Side-chain substitutions in a minibinder designed against ComK

The target was the competence protein ComK from Macrococcus, represented by this sequence: MQHFLGHEVVYIRRTNETQGQTEIAYYDGKVEWVDASPDFLLNHTLKMLNSSLTASRKSVKESLKFAQFTPVIIDASQNLVFFPLHPKDSYEMCYINNQHFLQAIDYEETIIYFTNGRSLSVKEKSAHILKQYNKALQATDFYSKMKKRFLQ

The starting design was a helical minibinder of 84 residues: MTEEEELAKLYLYRAREIVSRARELARSAGERGYDPETVRKIKRIYREMREVYRQMRRAKSSERVFQLFRRAFRLSGEFYKAAR

Computed backbone of the complex, before any changes:
Amino acid sequence: MQHFLGHEVVYIRRTNETQGQTEIAYYDGKVEWVDASPDFLLNHTLKMLNSSLTASRKSVKESLKFAQFTPVIIDASQNLVFFPLHPKDSYEMCYINNQHFLQAIDYEETIIYFTNGRSLSVKEKSAHILKQYNKALQATDFYSKMKKRFLQ
Amino acid sequence: MTEEEELAKLYLYRAREIVSRARELARSAGERGYDPETVRKIKRIYREMREVYRQMRRAKSSERVFQLFRRAFRLSGEFYKAAR
């Protein structure tokens, strides 16, 4: 049984050693492996909140005109948003929880630092990671403002 | 068992996970370098999450479970915001 991807999740990523396996890193420092793809876990989470991955992506793409690397909004008002480092359906797919992202720095490999003290080495350059992070911030802000406007 | 009852059980299971993860962080907060005010805040939010979970366990309807889950989910967001 898996697994609502809530606020406690720092990142999820597909592992290269076993097709379809996902590594889940938690804020407390623990790591778990699950036998389901990253997109399956995101979709399962969204379905528990009466939505879907397809619907969430379509809405964001249409509203903000993103062609690729579309952030996945679970709940914008609670700042639960995952941004991808790879194109849709990548065998190396990695999603970062917007809320826990601190910075990305280019050493020999790029290191992503999270607010809980964890780090993650990735192949993508910091400029790419920051671009996707900024798209997640834009999406979060847009949908948060829309909700406030209609509730007033 | 109905679809609604199955969903309520999933929400109850999820709330237990939320509380369990928060408990582990709250328990170790003093060892993680947080200042005392932050430790007190995250422990307070954790206790609120625990109370919501207790109410979910006692709930007499699936609808009540769903309403309480939304509170647990909101408290989880506040907890990790405080723990930054």
């Amino acid at each position: 049984m898996q697994h609502f991807l809530g606020h406690e999740v720092v990142y999820i990523r597909r592992t290269n050693e076993t097709q379809g396996q996902t590594e889940i890193a938690y804020y407390d420092g623990k790591v778990e492996w699950v036998d389901a793809s990253p997109d399956f876990l995101l979709n399962h989470t969204l379905k528990m909140l009466n939505s879907s991955l397809t619907a969430s992506r379509k809405s964001v793409k249409e509203s903000l005109k993103f062609a690729q690397f579309t952030p996945v909004i679970i709940d914008a008002s609670q700042n639960l948003v995952f941004f991808p480092l790879h194109p849709k359906d990548s065998y190396e797919m990695c999603y970062i929880n917007n809320q826990h992202f601190l910075q990305a720095i280019d050493y020999e490999e790029t290191i992503i630092y999270f607010t809980n003290g964890r780090s993650l080495s990735v192949k993508e350059k910091s400029a790419h990671i920051l671009k996707q992070y900024n798209k997640a911030l834009q999406a979060t802000d847009f949908y948060s403002k829309m909700k406030k406007r209609f509730l007033q | 068992m109905t679809e609604e009852e199955e969903l309520a059980k999933l929400y109850l299971y999820r709330a237990r996970e939320i509380v369990s993860r928060a408990r582990e962080l709250a328990r170790s907060a003093g060892e993680r370098g947080y200042d005392p005010e932050t430790v007190r805040k995250i422990k307070r939010i954790y206790r609120e999450m625990r109370e919501v979970y207790r109410q979910m366990r006692r709930a007499k309807s699936s609808e009540r479970v769903f309403q309480l889950f939304r509170r647990a989910f909101r408290l989880s967001g506040e907890f990790y915001k405080a723990a930054r």

The binder faced the target with its first and third helices. The site combined nonpolar target residues, including Phe4, Met48 and Leu80, with a more polar surface bearing His7, Glu8, Tyr26, Tyr27 and Glu32. All structures and effects on binding were computed, with a model judging each predicted interface, and none was measured. Each round altered the parent sequence, meaning the best design up to that point.

In round 1, changing binder tyrosine 80 to arginine left a far weaker predicted binder. Tyr80, on the third helix, had rested against target His7, Glu8 and Tyr27, whereas the variant could not be placed reliably. A flexible, charged chain was probably a poor replacement for the ring.

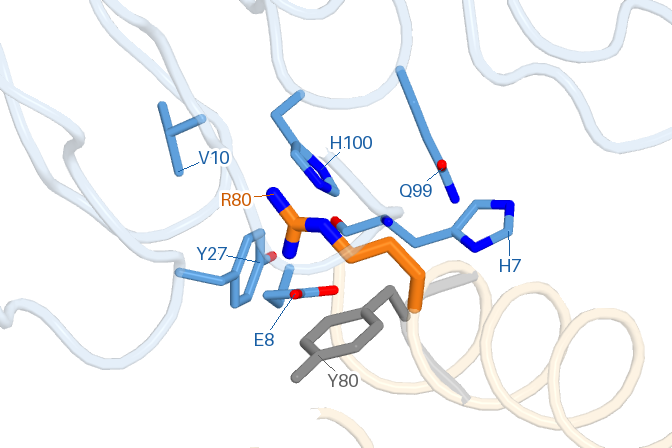
Tyrosine 80 (gray) to arginine (orange), overlaid on the parent pose, with target residues including His7, Glu8 and Tyr27 in blue. Here and below, any dashes link polar atoms that lie close in one sampled model; some don't hold up in repeat predictions, and the text doesn't count them.

With arginine 21 changed to glutamate in round 2, predicted binding appeared diminished. On the first helix, Arg21 had touched target Glu8 and Tyr26 and formed a salt bridge with Glu32. Glutamate paired with target Lys30 instead but lay close to Asp28, suggesting that a negative charge suited this largely acidic patch poorly.

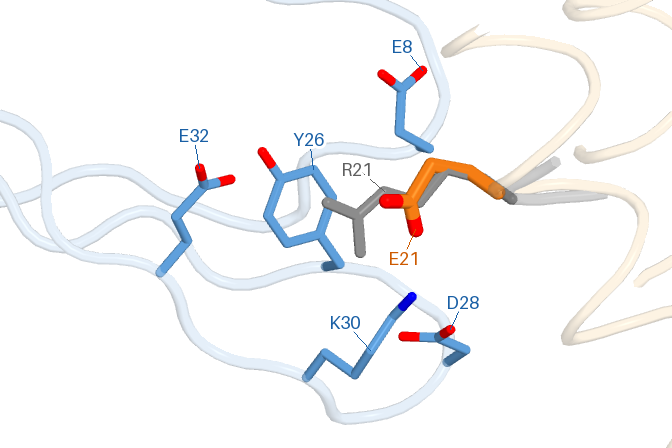
Arginine 21 to glutamate, with target Glu8, Tyr26, Asp28, Lys30 and Glu32.

Round 3 incorporated leucine 25 to tyrosine, which raised the predicted affinity. This first-helix position kept its contact with target Tyr27 and now reached Asp28 as well, plausibly because the larger ring covered more of that loop. The variant became the parent sequence.

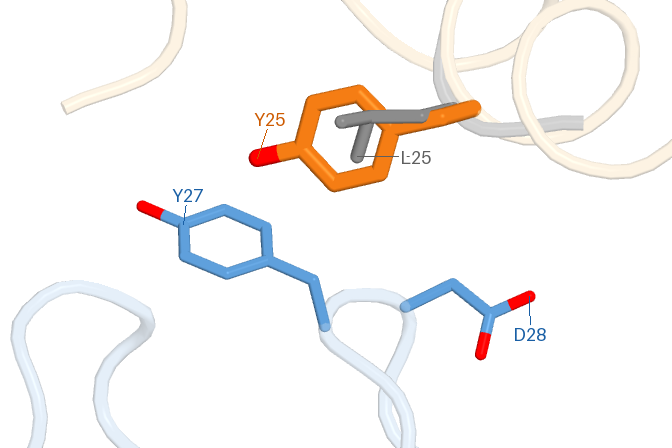
Leucine 25 to tyrosine, with target Tyr27 and Asp28.

With arginine 21 to leucine and tyrosine 25 to glutamine in place, the round 4 binder was predicted to fall far short of the parent sequence. Leu21 still met target Glu8 and Tyr26 but could not pair with Glu32, and Gln25 no longer reached target Asp28. Binder Arg14 also changed partners, leaving target His44 and pairing with Glu8. Either substitution could have been responsible.

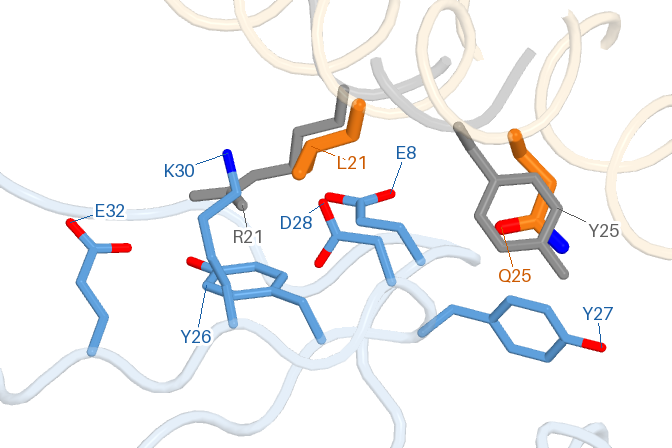
Arginine 21 to leucine and tyrosine 25 to glutamine, with target Glu8, Tyr26, Tyr27, Asp28 and Glu32.

Introduced together in round 5, glycine 77 to asparagine and tyrosine 80 to phenylalanine severely impaired modelled binding. On the third helix, Asn77 added hydrogen bonds to target Gln78 and the His7 backbone, but Phe80 lost target His7 and Tyr27, keeping only Glu8. Binder Tyr11 also lost its hydrogen bond to the target Met48 backbone. The gains apparently did not offset the losses.

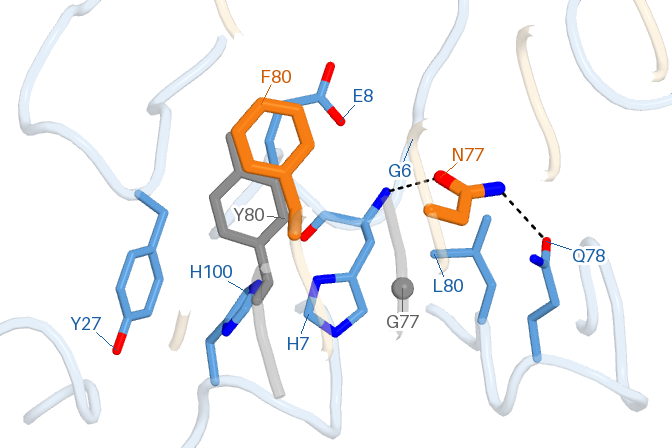
Glycine 77 to asparagine and tyrosine 80 to phenylalanine, with target His7, Glu8, Tyr27 and Gln78.

Round 6 swapped in tyrosine 25 to histidine and arginine 70 to valine, and the binder ended up weaker in prediction. The smaller histidine ring retained target Tyr27 but not Asp28. Binder Arg70, on the third helix, had only grazed target Leu49, and valine made no lasting contact. Position 25 seemed the likelier cause, although the pair was not separated.

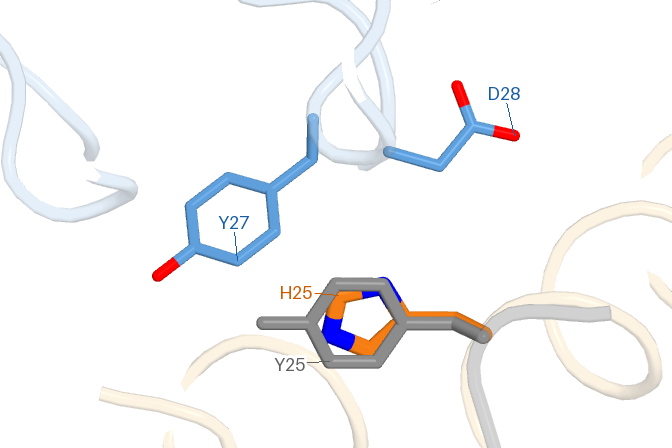
Tyrosine 25 to histidine, with target Tyr27 and Asp28.

In the presence of tyrosine 80 to leucine, in round 7, computed binding appeared greatly diminished, and no dependable pose emerged. Leucine is hydrophobic but lacks the flat ring and hydroxyl of tyrosine, so nonpolar bulk alone seemed insufficient beside target His7, Glu8 and Tyr27.

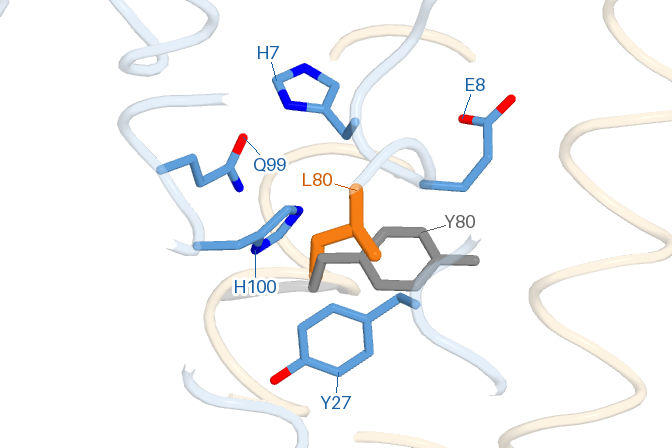
Tyrosine 80 to leucine, overlaid on the parent pose, with target His7, Glu8 and Tyr27.

Incorporating leucine 10 to glycine and tyrosine 11 to glutamine in round 8 reduced the expected affinity. Both original residues, on the first helix, had lain against target Met48. Gln11 preserved the hydrogen bond to its backbone, but packing from both positions largely vanished, although binder Leu7 came into contact. Glycine may also have destabilized the helix.

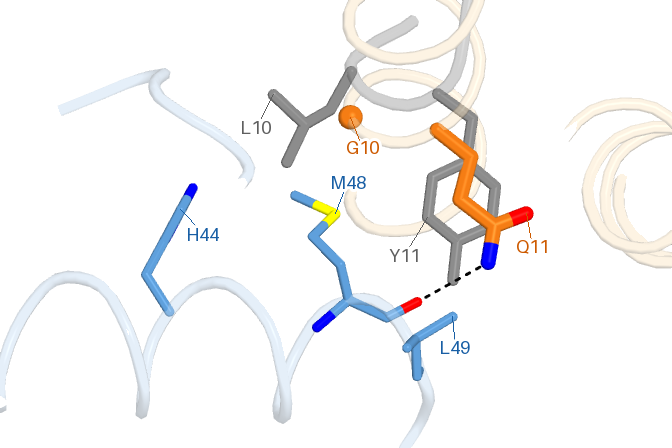
Leucine 10 to glycine and tyrosine 11 to glutamine, with target His44, Met48 and Leu49.

With alanine 83 to phenylalanine in place, the round 9 binder was predicted to perform far below the parent sequence. At the end of the third helix, the Ala83 backbone had hydrogen-bonded to target Tyr27. Phenylalanine leaned on that residue without the bond, and its bulk may have disturbed the local fit.

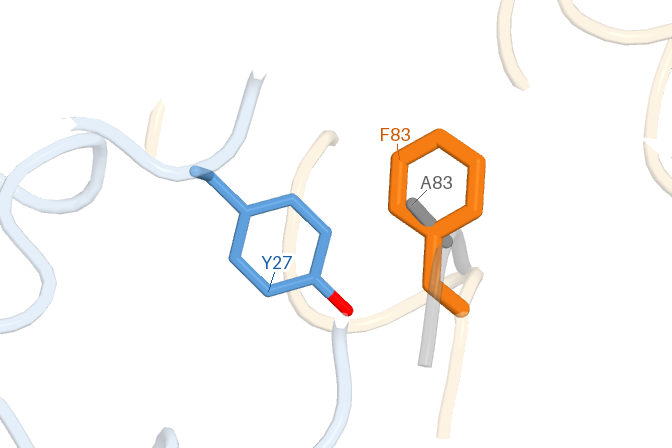
Alanine 83 to phenylalanine, with target Tyr27.

Placed alone in the parent sequence in round 10, tyrosine 80 to phenylalanine sharply impaired predicted binding and left the pose uncertain. Only a hydroxyl had been removed, which implied that this group mattered near target His7, Glu8 and Tyr27, although the parent's contacts included no hydrogen bond to explain why.

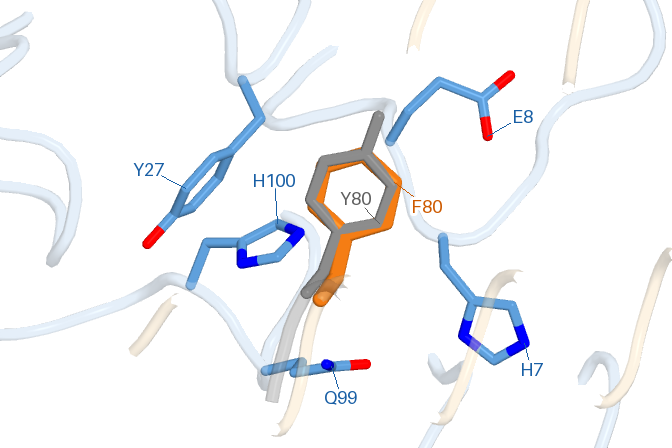
Tyrosine 80 to phenylalanine, with target His7, Glu8, Tyr27, Gln99 and His100.

Changing arginine 21 to asparagine in round 11 produced a much weaker predicted binder, with no trustworthy placement on the target. Short and neutral, asparagine presumably lacked both the reach to lie along target Glu8 and Tyr26 and the charge to pair with Glu32.

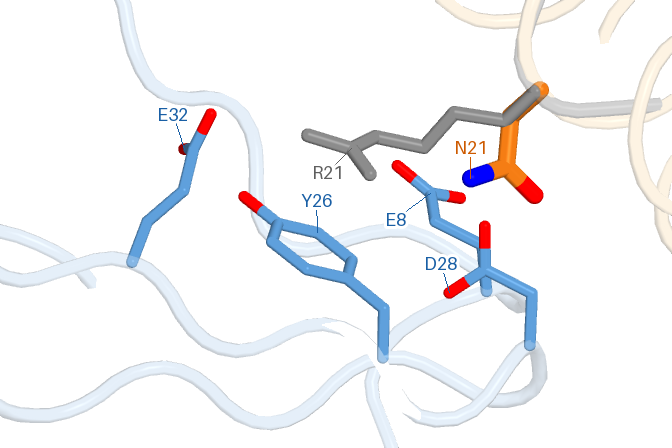
Arginine 21 to asparagine, overlaid on the parent pose, with target Glu8, Tyr26, Asp28 and Glu32.

When phenylalanine 69 to isoleucine was present, in round 12, modelled binding appeared much reduced. Phe69, on the third helix, had contacted target Phe4, and the variant had no well-defined pose. A smaller, branched side chain may have been unable to replace the contact between two aromatic rings.

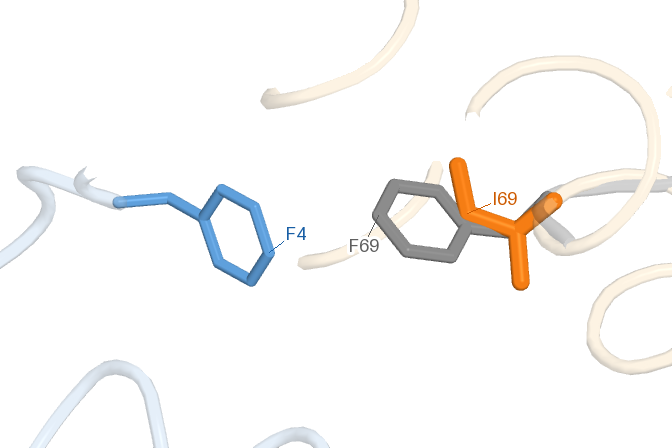
Phenylalanine 69 to isoleucine, overlaid on the parent pose, with target Phe4.

Round 13 incorporated arginine 74 to proline, which lowered the predicted affinity steeply. Arg74 had lain against target Gln78 and hydrogen-bonded to it through the binder backbone. The variant could not be positioned with confidence, possibly because proline, which lacks an amide hydrogen, distorted the third helix.

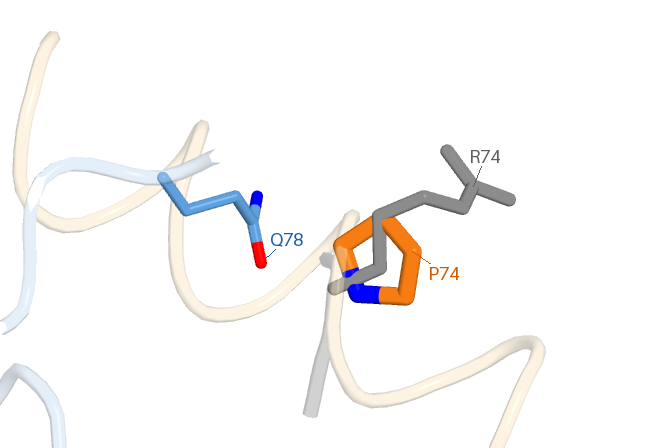
Arginine 74 to proline, overlaid on the parent pose, with target Gln78.

Carrying tyrosine 25 to lysine, the round 14 binder trailed the parent sequence by a wide predicted margin. Lysine touched target Tyr27 but lost Asp28, forming no salt bridge despite their opposite charges. The broad ring seemed more useful here than a positive charge.

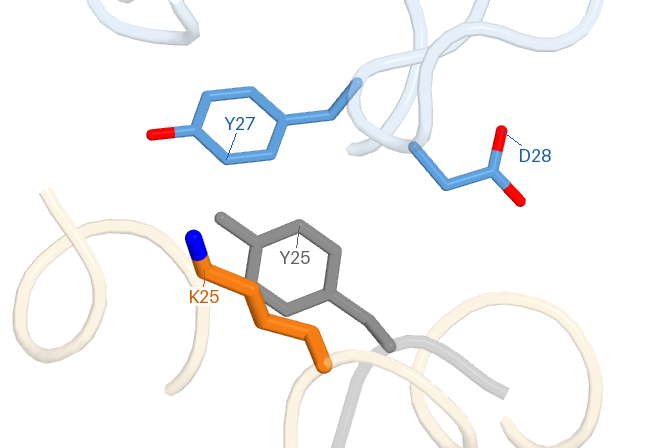
Tyrosine 25 to lysine, with target Tyr27 and Asp28.

Swapped into the parent sequence in round 15, tyrosine 80 to valine greatly weakened computed binding, and the complex could not be modelled reliably. Valine was probably too short to span target His7, Glu8 and Tyr27, and its branching is also unfavorable in helices.

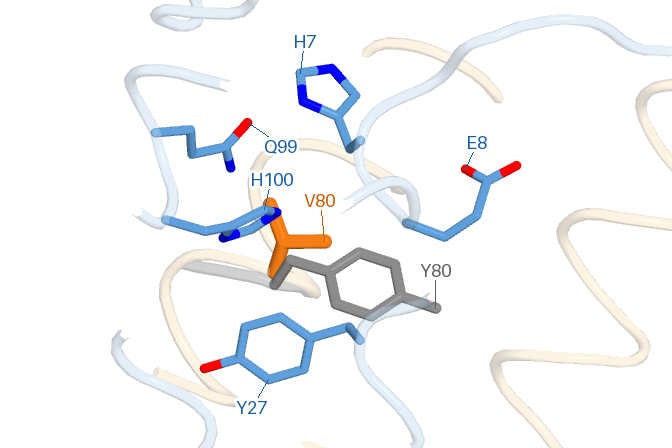
Tyrosine 80 to valine, overlaid on the parent pose, with target His7, Glu8 and Tyr27.

Round 16 swapped in tyrosine 11 to arginine and isoleucine 42 to leucine, yielding a stronger predicted binder. Arg11 kept both the packing and the backbone hydrogen bond at target Met48, and added a hydrogen bond to Asn50. Elsewhere, binder Arg32 engaged target Asp28 and binder Phe66 met target Asn50. Position 42, on the second helix, had no persistent target contact before or after, so the long, polar-tipped arginine was the more plausible contributor, though it was not tested alone. Both substitutions were carried forward.

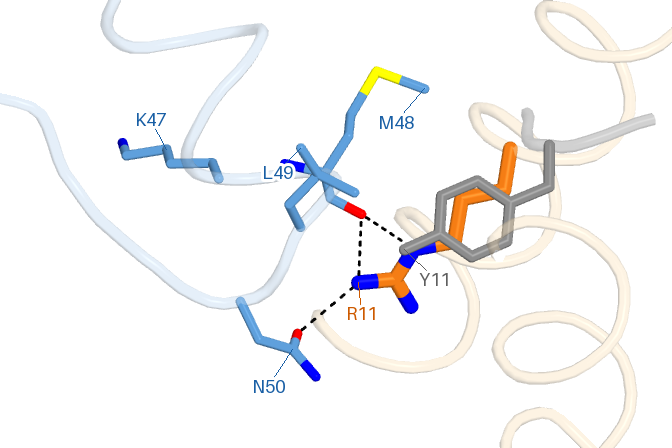
Tyrosine 11 to arginine, with target Lys47, Met48, Leu49 and Asn50.

In the presence of arginine 14 to tyrosine, in round 17, predicted binding appeared enhanced. This first-helix position gave up a hydrogen bond to the target Gln2 backbone, kept target His3, Phe4 and Met48, and gained both packing and a hydrogen bond at His44. A ring with a polar tip plausibly suited these mostly aromatic neighbors. Binder Glu3 also formed a salt bridge with target Lys47, and binder Leu7 settled against target Lys47 and Met48. This variant became the parent sequence.

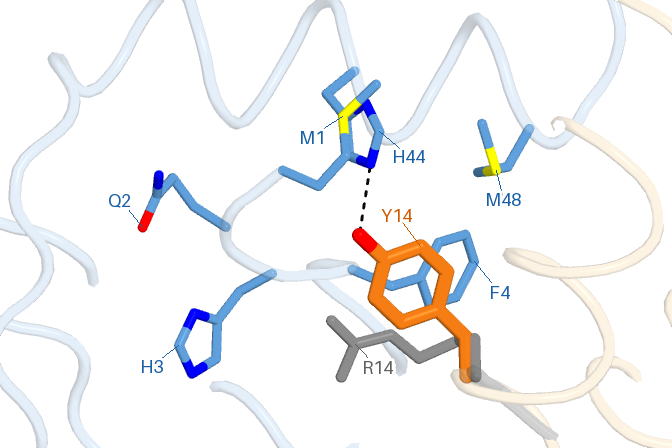
Arginine 14 to tyrosine, with target Gln2, His3, Phe4, His44 and Met48.

Incorporating tyrosine 25 to lysine into this newer parent sequence in round 18 reduced the expected affinity. Lysine again kept target Tyr27 and lost Asp28, and binder Arg32 lost its hold on that aspartate too. Tyrosine may therefore have helped to seat this end of the first helix.

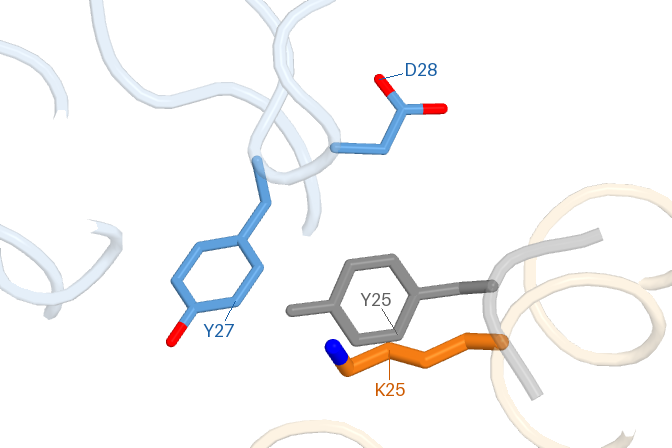
Tyrosine 25 to lysine, beside target Tyr27 and Asp28.

With arginine 11 to phenylalanine and tyrosine 14 to methionine in place, the round 19 binder was predicted to underperform the parent sequence. Phe11 touched target Met48 but lacked the hydrogen bonds to its backbone and to Asn50. Met14 retained target Phe4 and Met48 but lost His3 and His44, and the salt bridge to target Lys47 disappeared. Nonpolar packing alone seemed insufficient, although the cost could not be divided between the substitutions.

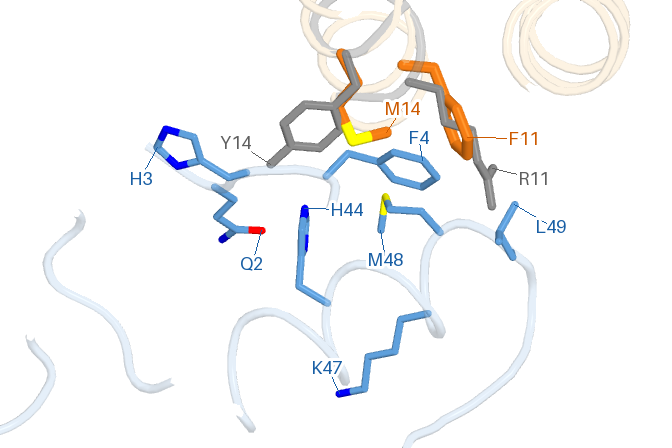
Arginine 11 to phenylalanine and tyrosine 14 to methionine, with target His3, Phe4, His44, Lys47 and Met48.

The best design was that of round 17, which combined leucine 25 to tyrosine, tyrosine 11 to arginine, isoleucine 42 to leucine and arginine 14 to tyrosine. Its interface was modelled with confidence, and it was predicted to bind far better than the starting design. Its sequence was: MTEEEELAKLRLYYAREIVSRAREYARSAGERGYDPETVRKLKRIYREMREVYRQMRRAKSSERVFQLFRRAFRLSGEFYKAAR

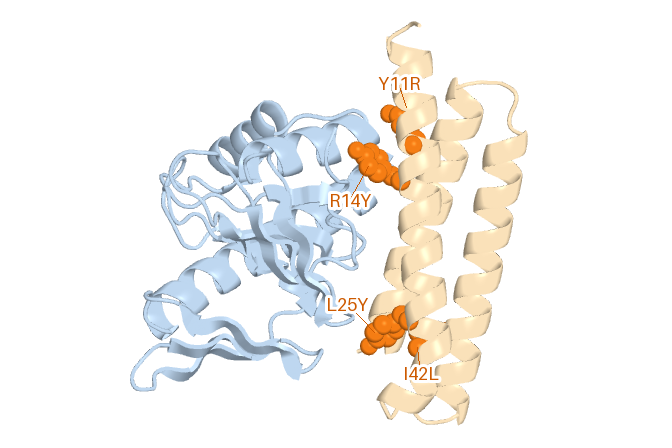
The whole final complex, with the target pale blue, the binder pale orange and side chains that differ from the start as orange spheres.

On the binder's first helix, the predictions favored large side chains able to combine packing with polar interactions. These were tyrosine at 14 against target Phe4, His44 and Met48, arginine at 21 pairing with target Glu8 and Glu32, and tyrosine at 25 across target Tyr27 and Asp28. Arginine at 11, linking the target Met48 backbone and Asn50, probably belonged with them, supported by leucines at 7 and 10.

On the third helix, the predictions favored tyrosine specifically at 80, where even phenylalanine fared poorly, along with phenylalanine at 69 and a small residue at 83. Binder Phe73 lay against target Phe4, His7, Leu49, Asp75 and Leu80 but was never varied. The predictions argued against acidic or shorter neutral residues at 21, replacing the tyrosine at 25, proline at 74, bulk at 83, and removing the hydrogen-bonding groups from 11 and 14 together.